# Nanobody recognition of arsenate reductase

Arsenate reductase is an enzyme that converts arsenate to arsenite. The site considered here combines helix faces, strand residues, a short connecting loop and the end of the chain.

Target sequence: MSDITIYHNPKCGTSRNTLEMIRNSGTEPQVIEYLKTPPTREQLVALIAASGLPVRELIRSKEALFTELGLADPTKTDDELIDAMIAHPILMNRPIVVTPLGIRLCRPAEVVREILPQPR

Starting nanobody: DVQLVESGGGLVQPGGSLRLSCAASGFTFSDYSMGWFRQAPGKEREFIGSIYRSGGNTFYAVSEKGRFTISRDNSKNTLYLQMNSLRPEDTAVYYCAAWRTLNGLLILYWGQGTLVTVSS

Backbone model:
Amino acid sequence: MSDITIYHNPKCGTSRNTLEMIRNSGTEPQVIEYLKTPPTREQLVALIAASGLPVRELIRSKEALFTELGLADPTKTDDELIDAMIAHPILMNRPIVVTPLGIRLCRPAEVVREILPQPR
Amino acid sequence: DVQLVESGGGLVQPGGSLRLSCAASGFTFSDYSMGWFRQAPGKEREFIGSIYRSGGNTFYAVSEKGRFTISRDNSKNTLYLQMNSLRPEDTAVYYCAAWRTLNGLLILYWGQGTLVTVSS
């Protein structure tokens, strides 16, 4: 059974490349298509906290909805940004990968190698 | 009644060393990956490093490379952080964390933290 989970968007090249790297390492991850099965708020908060990144790195500023909702405003709190991602999962940055070695936003895809077991 | 309890924090002079412990109870320790994070006043919680559930694989954040060593003793349900060559910017509350996935979903526990102060 795989201890690896990827929050995946199959329409995103980086997400597909990351999934391929996980598979090429010899592991079939559990794939969560977060646009179909979004995380709960508690799960998203845990993913962001464990990633070690600011909330703004986990939100997609390139989405038209980011601009429409005024999310570039620096006075927006982390909770407001998280609430926006929960309301609109398209705003979630991807892919997020959980392995026994850590949790990372894998952009670029090669970041996933930091948390895959390495041969010695 | 999951508990992660950090200990070993305190005041240490620059250039000194300190060993932190994290005692775990209420879950099967050997099923979980473990890691260390820290949070300086006014800063985001920062990932330090992680260790696989068996103790064989470790990963360290680039900023901590070479100064910190993570280990675990599954027979004692304890995670360790050895910190060498400490500097004032290492002053922070240090947290241990335990995680695994179950059915693809993240289970994450945090300790309450132990304060490390590096000052002359």
């Amino acid at each position: 059974m795989s201890d690896i989970t990827i929050y995946h968007n199959p329409k995103c090249g980086t997400s597909r490349n990351t999934l391929e790297m996980i598979r090429n390492s010899g592991t079939e991850p559990q794939v969560i298509e977060y646009l179909k099965t979004p995380p709960t708020r508690e799960q998203l908060v845990a993913l962001i906290a464990a990633s070690g990144l600011p909330v703004r790195e986990l939100i997609r500023s390139k989405e038209a909805l980011f601009t429409e909702l005024g999310l570039a405003d620096p006075t927006k709190t982390d909770d407001e940004l998280i609430d926006a991602m929960i309301a609109h999962p398209i705003l979630m940055n991807r892919p997020i990968v959980v392995t026994p070695l850590g949790i990372r936003l894998c952009r670029p895809a090669e970041v996933v190698r930091e948390i895959l077991p390495q041969p010695r | 009644d999951v508990q992660l309890v950090e200990s070993g924090g305190g005041l240490v002079q620059p250039g000194g060393s300190l060993r932190l412990s994290c005692a775990a109870s209420g879950f099967t320790f050997s099923d979980y990956s473990m890691g260390w994070f820290r949070q300086a006043p006014g800063k985001e919680r920062e990932f330090i490093g992680s260790i696989y559930r068996s103790g064989g694989n470790t990963f360290y954040a680039v900023s901590e490379k070479g100064r910190f060593t993570i280990s675990r003793d599954n027979s004692k349900n304890t995670l360790y952080l050895q910190m060498n060559s400490l500097r004032p910017e290492d002053t922070a509350v240090y947290y241990c964390a335990a995680w695994r996935t179950l059915n693809g979903l993240l289970i994450l526990y945090w300790g309450q933290g132990t304060l490390v102060t590096v000052s002359s």

Both chains are numbered sequentially, without an antibody numbering scheme. The target's loop at P100 and L101 meets S33 in the binder's CDR1, S50 and Y52 in CDR2, and W99 in CDR3. The target helix bearing A46, L47, A49 and A50 lies against CDR3 and the framework.

All structures and changes in binding described here are computed, not measured. Each trial modifies the baseline, the best design up to that point, and is compared with it.

## Trial 1: S50L and F59R

Both mutations fall in CDR2. S50 rests against target L101 and hydrogen-bonds to its backbone, while F59 contacts target E114.

The paired substitutions are predicted to reduce affinity sharply and are discarded. No reliable binding pose emerges. Crowding at position 50 or the new charge at 59 could be responsible, but this trial cannot separate them.

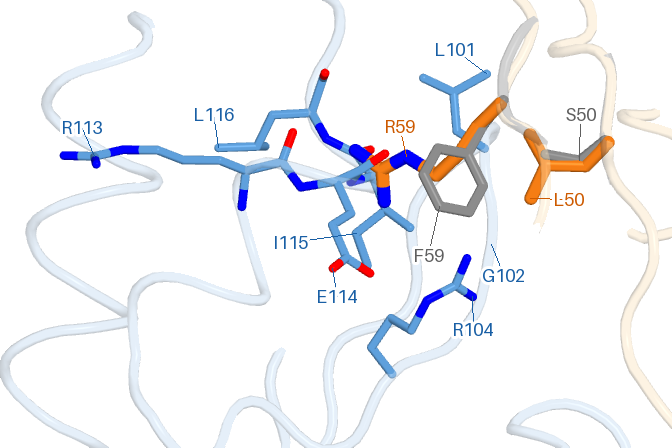
S50L and F59R, overlaid on the earlier pose near target L101, R104 and E114, with old side chains gray, new ones orange and target residues blue. Throughout, dashed lines are the polar contacts of just the one model drawn; only those that persist from model to model count as bonds in the text.

## Trial 2: Y52Q

Y52 in CDR2 lies against target P100. Glutamine replaces its ring with a slimmer, flexible amide.

The predicted consequence is strengthened binding, and Y52Q enters the baseline. Q52 keeps the P100 contact and also reaches target L101, suggesting that a less bulky side chain follows this loop more closely.

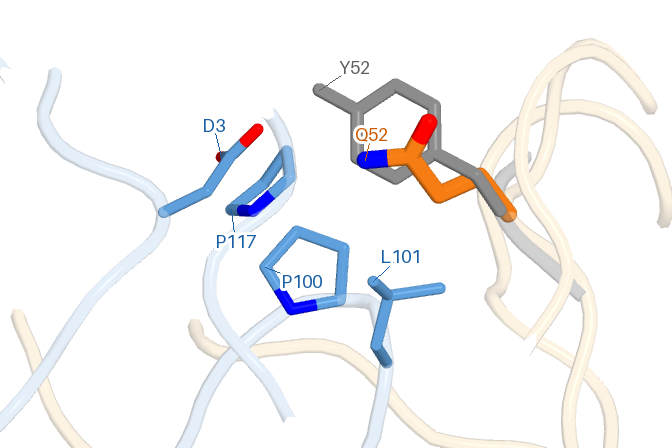
Y52Q beside target P100 and L101.

## Trial 3: F59K

F59 now touches target L101 and E114. Lysine places a positive charge beside that glutamate.

The variant shows a large predicted loss of affinity, so F59 stays. K59 touches the same residues without forming a salt bridge. Binder N57 and L106 gain contacts with target L101 and I103 respectively, but binder W99 loses I103 and G104 loses its hydrogen bond to target T5. An uncompensated charge against L101 may be costly.

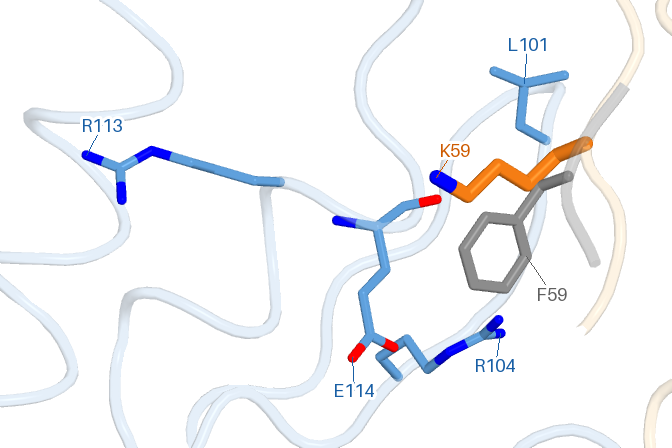
F59K among target L101, R104, R113 and E114.

## Trial 4: G104R

G104 in CDR3 hydrogen-bonds through its backbone to target strand residues T5 and Q30. Arginine adds a long, charged side chain.

The substitution greatly reduces modelled affinity and is dropped. The variant cannot be placed on the target with confidence. Such a close backbone approach probably depends on glycine's small size or conformational freedom.

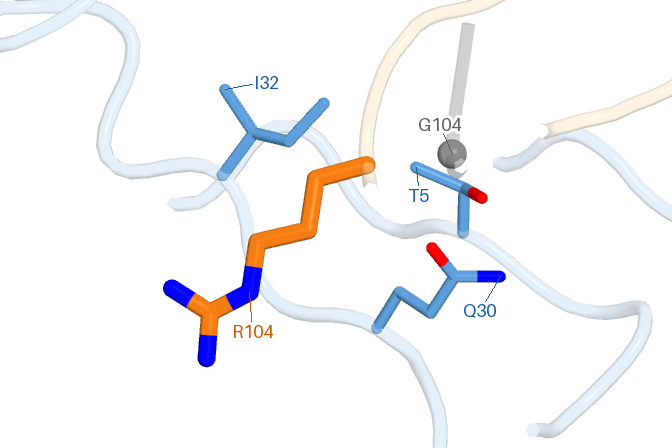
G104R near target T5, Q30 and I32.

## Trial 5: S50I

Isoleucine, branched and nonpolar, replaces the CDR2 serine that hydrogen-bonds to the backbone of target L101.

The expected consequence is much weaker binding, and S50 remains. Again no dependable pose is found. Because this mutation stands alone, it suggests that the position needs serine's hydroxyl, its small volume, or both.

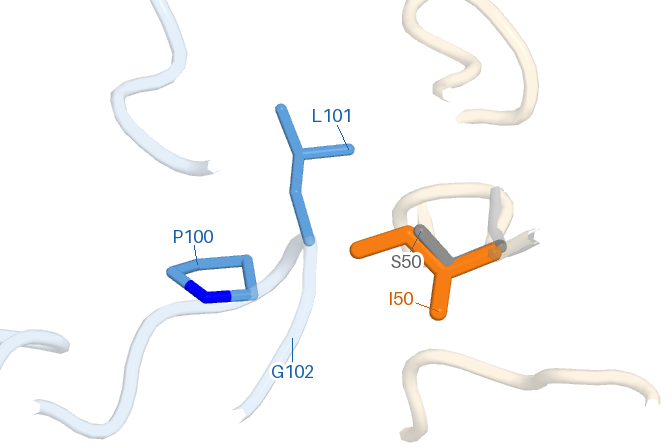
S50I, overlaid on the earlier pose beside target P100, L101 and G102.

## Trial 6: N57Q

N57 in CDR2 only grazes target L101 and P117. Glutamine extends the same amide by one methylene.

The variant shows a predicted gain in affinity and becomes the baseline. Q57 settles against target L101, P117 and Q118 and hydrogen-bonds to the Q118 backbone, so added reach is the likely benefit. Elsewhere, binder F59 gains target I115, binder E44 is no longer close to the like-charged target D78, and binder Q52 loses target P100.

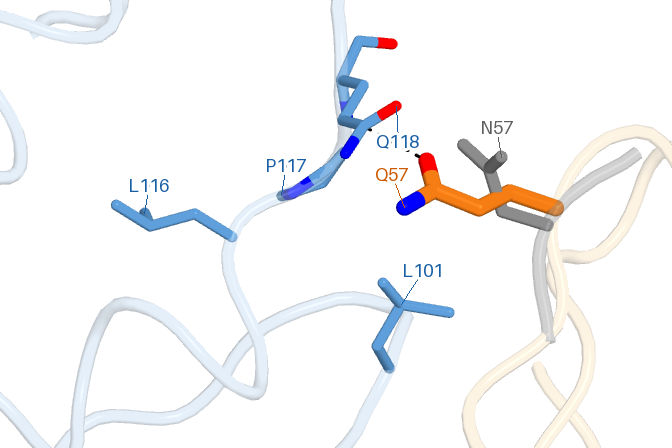
N57Q beside target L101, P117 and Q118.

## Trial 7: Q52L and L102D

Q52 in CDR2 now contacts only target L101, while L102 in CDR3 has no persistent partner on the target.

Together the substitutions enhance predicted affinity, and both are carried forward. L52 covers target P100 and L101, D102 makes no lasting contact, and binder L106 gains target I103. Leucine plausibly suits the nonpolar loop, but an indirect effect of D102 is possible, so neither mutation can be credited alone.

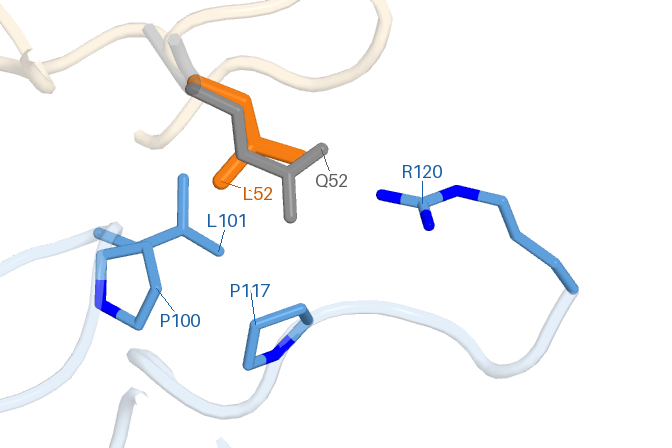
Q52L near target P100, L101 and P117.

## Trial 8: G104L

In this baseline, the backbone of binder G104 hydrogen-bonds to target T5. Leucine introduces uncharged bulk.

The computed consequence is severely weakened binding, so glycine stays. L104 touches target Q30 and I32, but the T5 bond disappears, as does the contact of binder W99 with target I103. With arginine also disfavored, the difficulty appears to be size or backbone geometry more than charge.

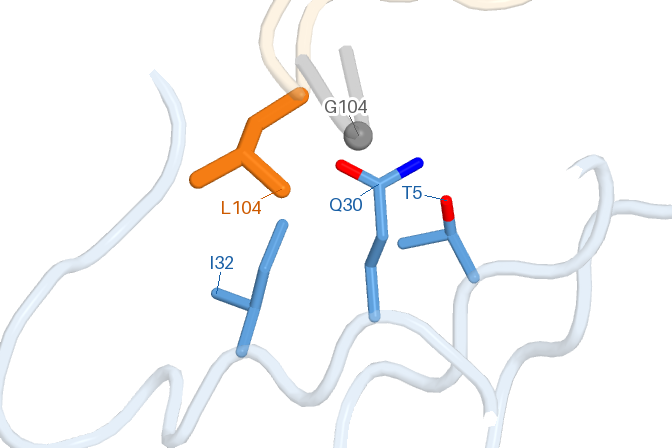
G104L beside target T5, Q30 and I32.

## Trial 9: S33Y and S50D

Binder S33 and S50 touch target P100 and L101 respectively, each hydrogen-bonding to its partner's backbone. One becomes aromatic, the other acidic.

The variant suffers a large predicted loss of affinity and is set aside. It has no trustworthy pose. Tyrosine may crowd the loop, and aspartate cannot ordinarily donate a hydrogen bond as serine does, but their separate effects are unknown.

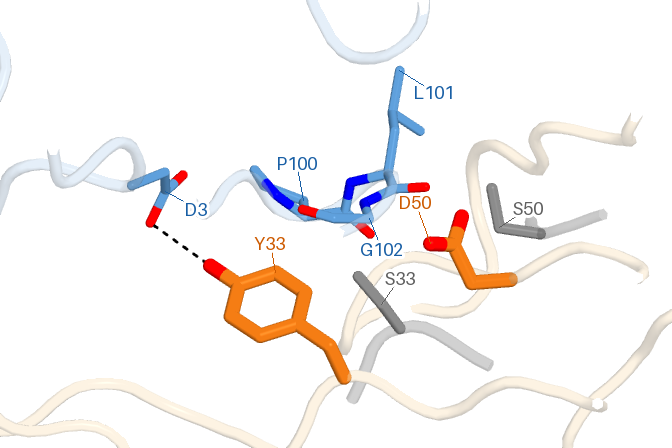
S33Y and S50D near target D3, P100 and L101.

## Trial 10: L108F

L108 in CDR3 leans on A46 of the target helix. Phenylalanine is also hydrophobic, but larger and flatter.

The substitution strongly reduces predicted affinity, and L108 is retained. F108 contacts target A50 and I103 in place of A46, while binder F59 loses target I115. The ring may fit only by shifting the wider interface.

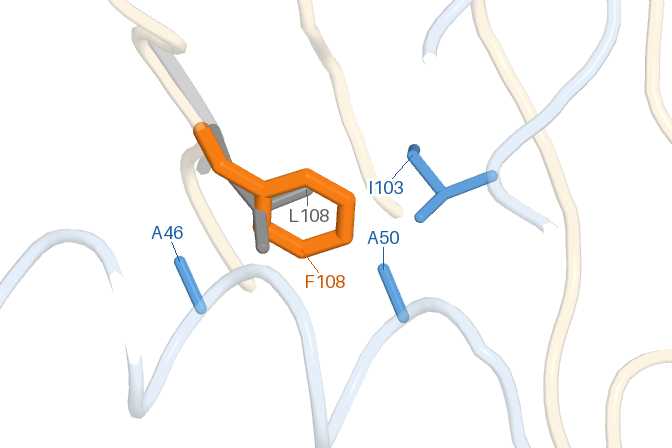
L108F among target A46, A50 and I103.

## Trial 11: L105I

L105 in CDR3 lightly brushes target Y7, I32 and Q43. Isoleucine moves the branch point without changing size.

The predicted consequence is essentially preserved binding, and the baseline keeps L105. I105 rests against target Q43. This loosely engaged position seems to accept either shape.

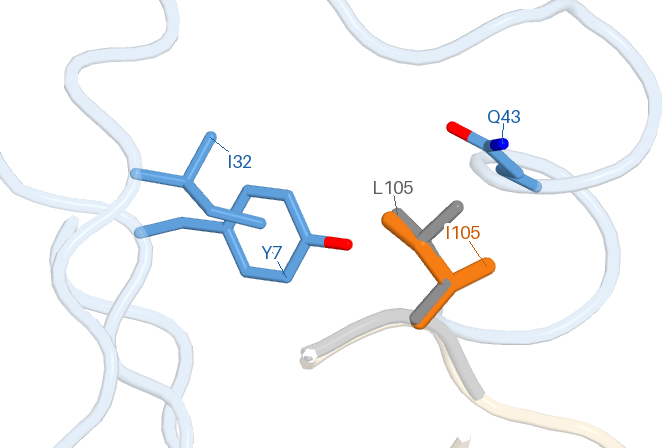
L105I near target Y7, I32 and Q43.

## Trial 12: F59V

Binder F59 spans target L101, E114 and I115. Valine offers a much smaller nonpolar surface.

The variant is roughly level with the baseline in predicted affinity and is not adopted. V59 retains only the L101 contact. Set beside the lysine result, this suggests that nonpolar contact with L101 matters more than the ring's reach.

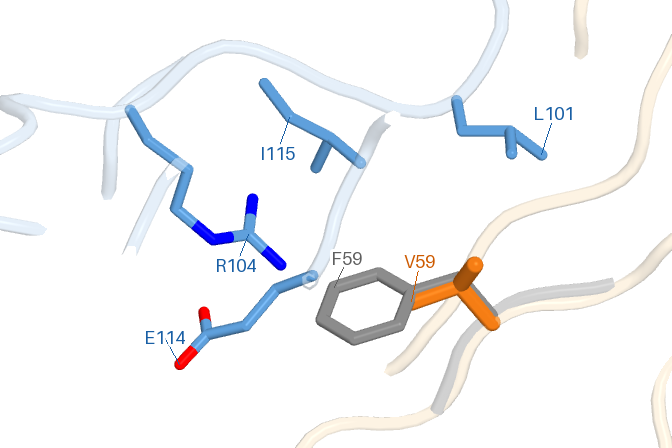
F59V near target L101, E114 and I115.

## Trial 13: S50D and L106I

Binder S50 bonds to the backbone of target L101. L106 in CDR3 nestles among target A46, L47 and I103, and its backbone hydrogen-bonds to target Q43.

These substitutions greatly reduce expected affinity, and neither is kept. The complex cannot be modelled reliably. S50D is a reasonable suspect, since every variant lacking S50 behaves this way, but L106I may contribute.

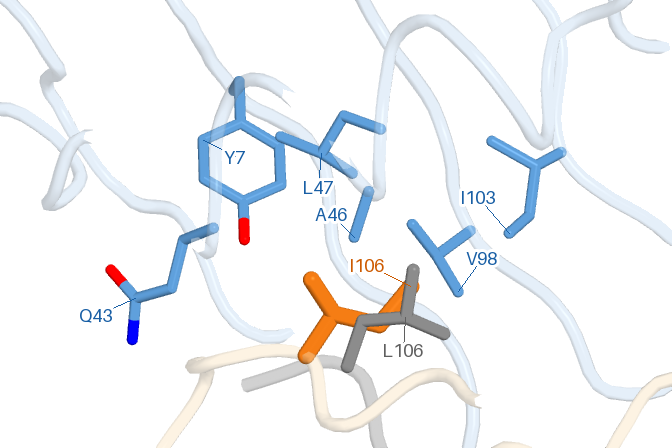
L106I among target Q43, A46, L47 and I103.

## Trial 14: Q57N

Binder Q57 contacts target L101, P117 and Q118 and bonds to the Q118 backbone. The mutation restores the original asparagine in the current background.

The predicted consequence is much weaker binding, so Q57 stays. N57 merely skims L101, the hydrogen bond is gone, and binder F59 loses target I115. The reversal supports the inference that the amide needs glutamine's length.

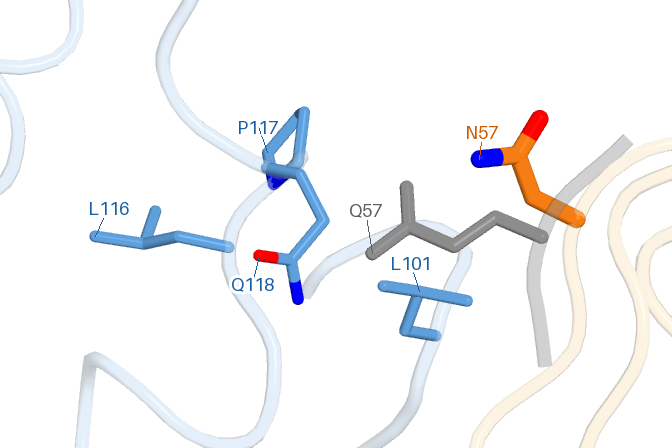
Q57N near target L101, P117 and Q118.

## Trial 15: L106F

Phenylalanine enlarges the CDR3 leucine that sits among target A46, L47 and I103 with a backbone bond to target Q43.

The variant shows a large computed loss of affinity and is discarded. F106 adds contacts with target A50 and V98 but loses the Q43 bond, and binder G104 loses its bond to target T5. The ring probably displaces the CDR3 backbone, at a cost that extra packing does not repay.

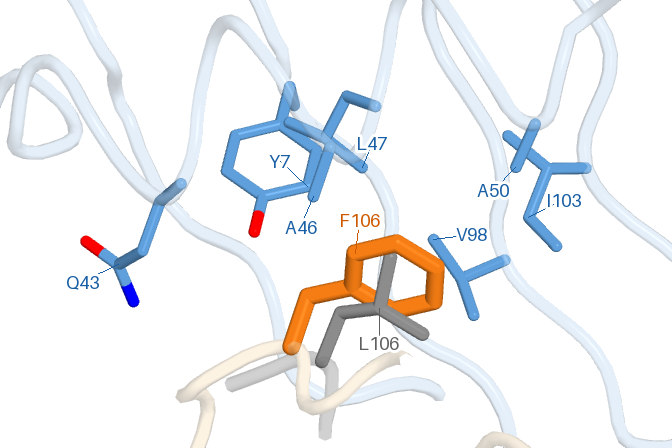
L106F among target Q43, A46, L47, A50, V98 and I103.

## Trial 16: Q57Y and T101M

Binder Q57 lies against target L101, P117 and Q118, bonding to the Q118 backbone. T101 in CDR3 makes only glancing contact with target S2, D3, T5 and V98.

The substitutions markedly reduce predicted affinity, leaving the baseline unchanged. Y57 keeps L101 and the hydrogen bond but no longer lies against P117 and Q118. M101 engages target T5 and V98, and binder R53 gains a salt bridge to target D3. Meanwhile, binder F59 loses target I115 and binder G104 its bond to T5. Either larger side chain could be unsettling its neighbors.

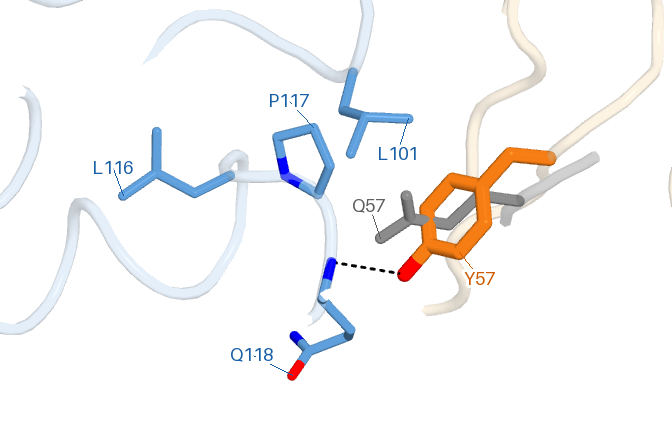
Q57Y beside target L101, P117 and Q118.

## The design with Y52L, N57Q and L102D

The best design overall comes from trial 7. It has a confidently modelled interface and is predicted to bind far better than the starting nanobody.

Final sequence: DVQLVESGGGLVQPGGSLRLSCAASGFTFSDYSMGWFRQAPGKEREFIGSILRSGGQTFYAVSEKGRFTISRDNSKNTLYLQMNSLRPEDTAVYYCAAWRTDNGLLILYWGQGTLVTVSS

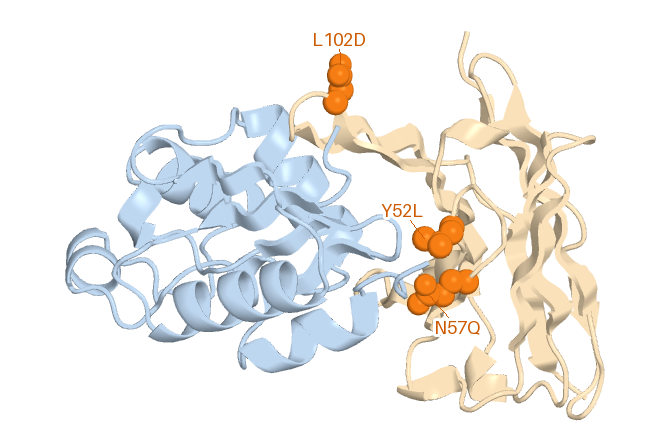
The final complex, with the target pale blue, the binder pale orange and side chains that differ from the start as orange spheres.

## What this target wants from a binder

The predictions favor a binder that closely surrounds target P100 and L101. Binder S33, S50 and W99 hydrogen-bond to the target backbone here. The case for serine is clearest at 50, since S33 is never changed alone and W99 is untested. Nearby, binder position 52 favors something slimmer than tyrosine, 57 favors glutamine for its reach to target Q118, and 59 accepts phenylalanine or valine but not lysine.

In CDR3, the predictions favor glycine at 104 against the target strands and leucines at 106 and 108 against the helix, where framework F37 and W110 also make contact. Position 105 accepts leucine or isoleucine. The changes to avoid are bulk or charge at 50, large side chains at 104 and aromatic rings at 106 or 108. At this site, added contact is not predicted to help when it comes at the expense of backbone hydrogen bonds.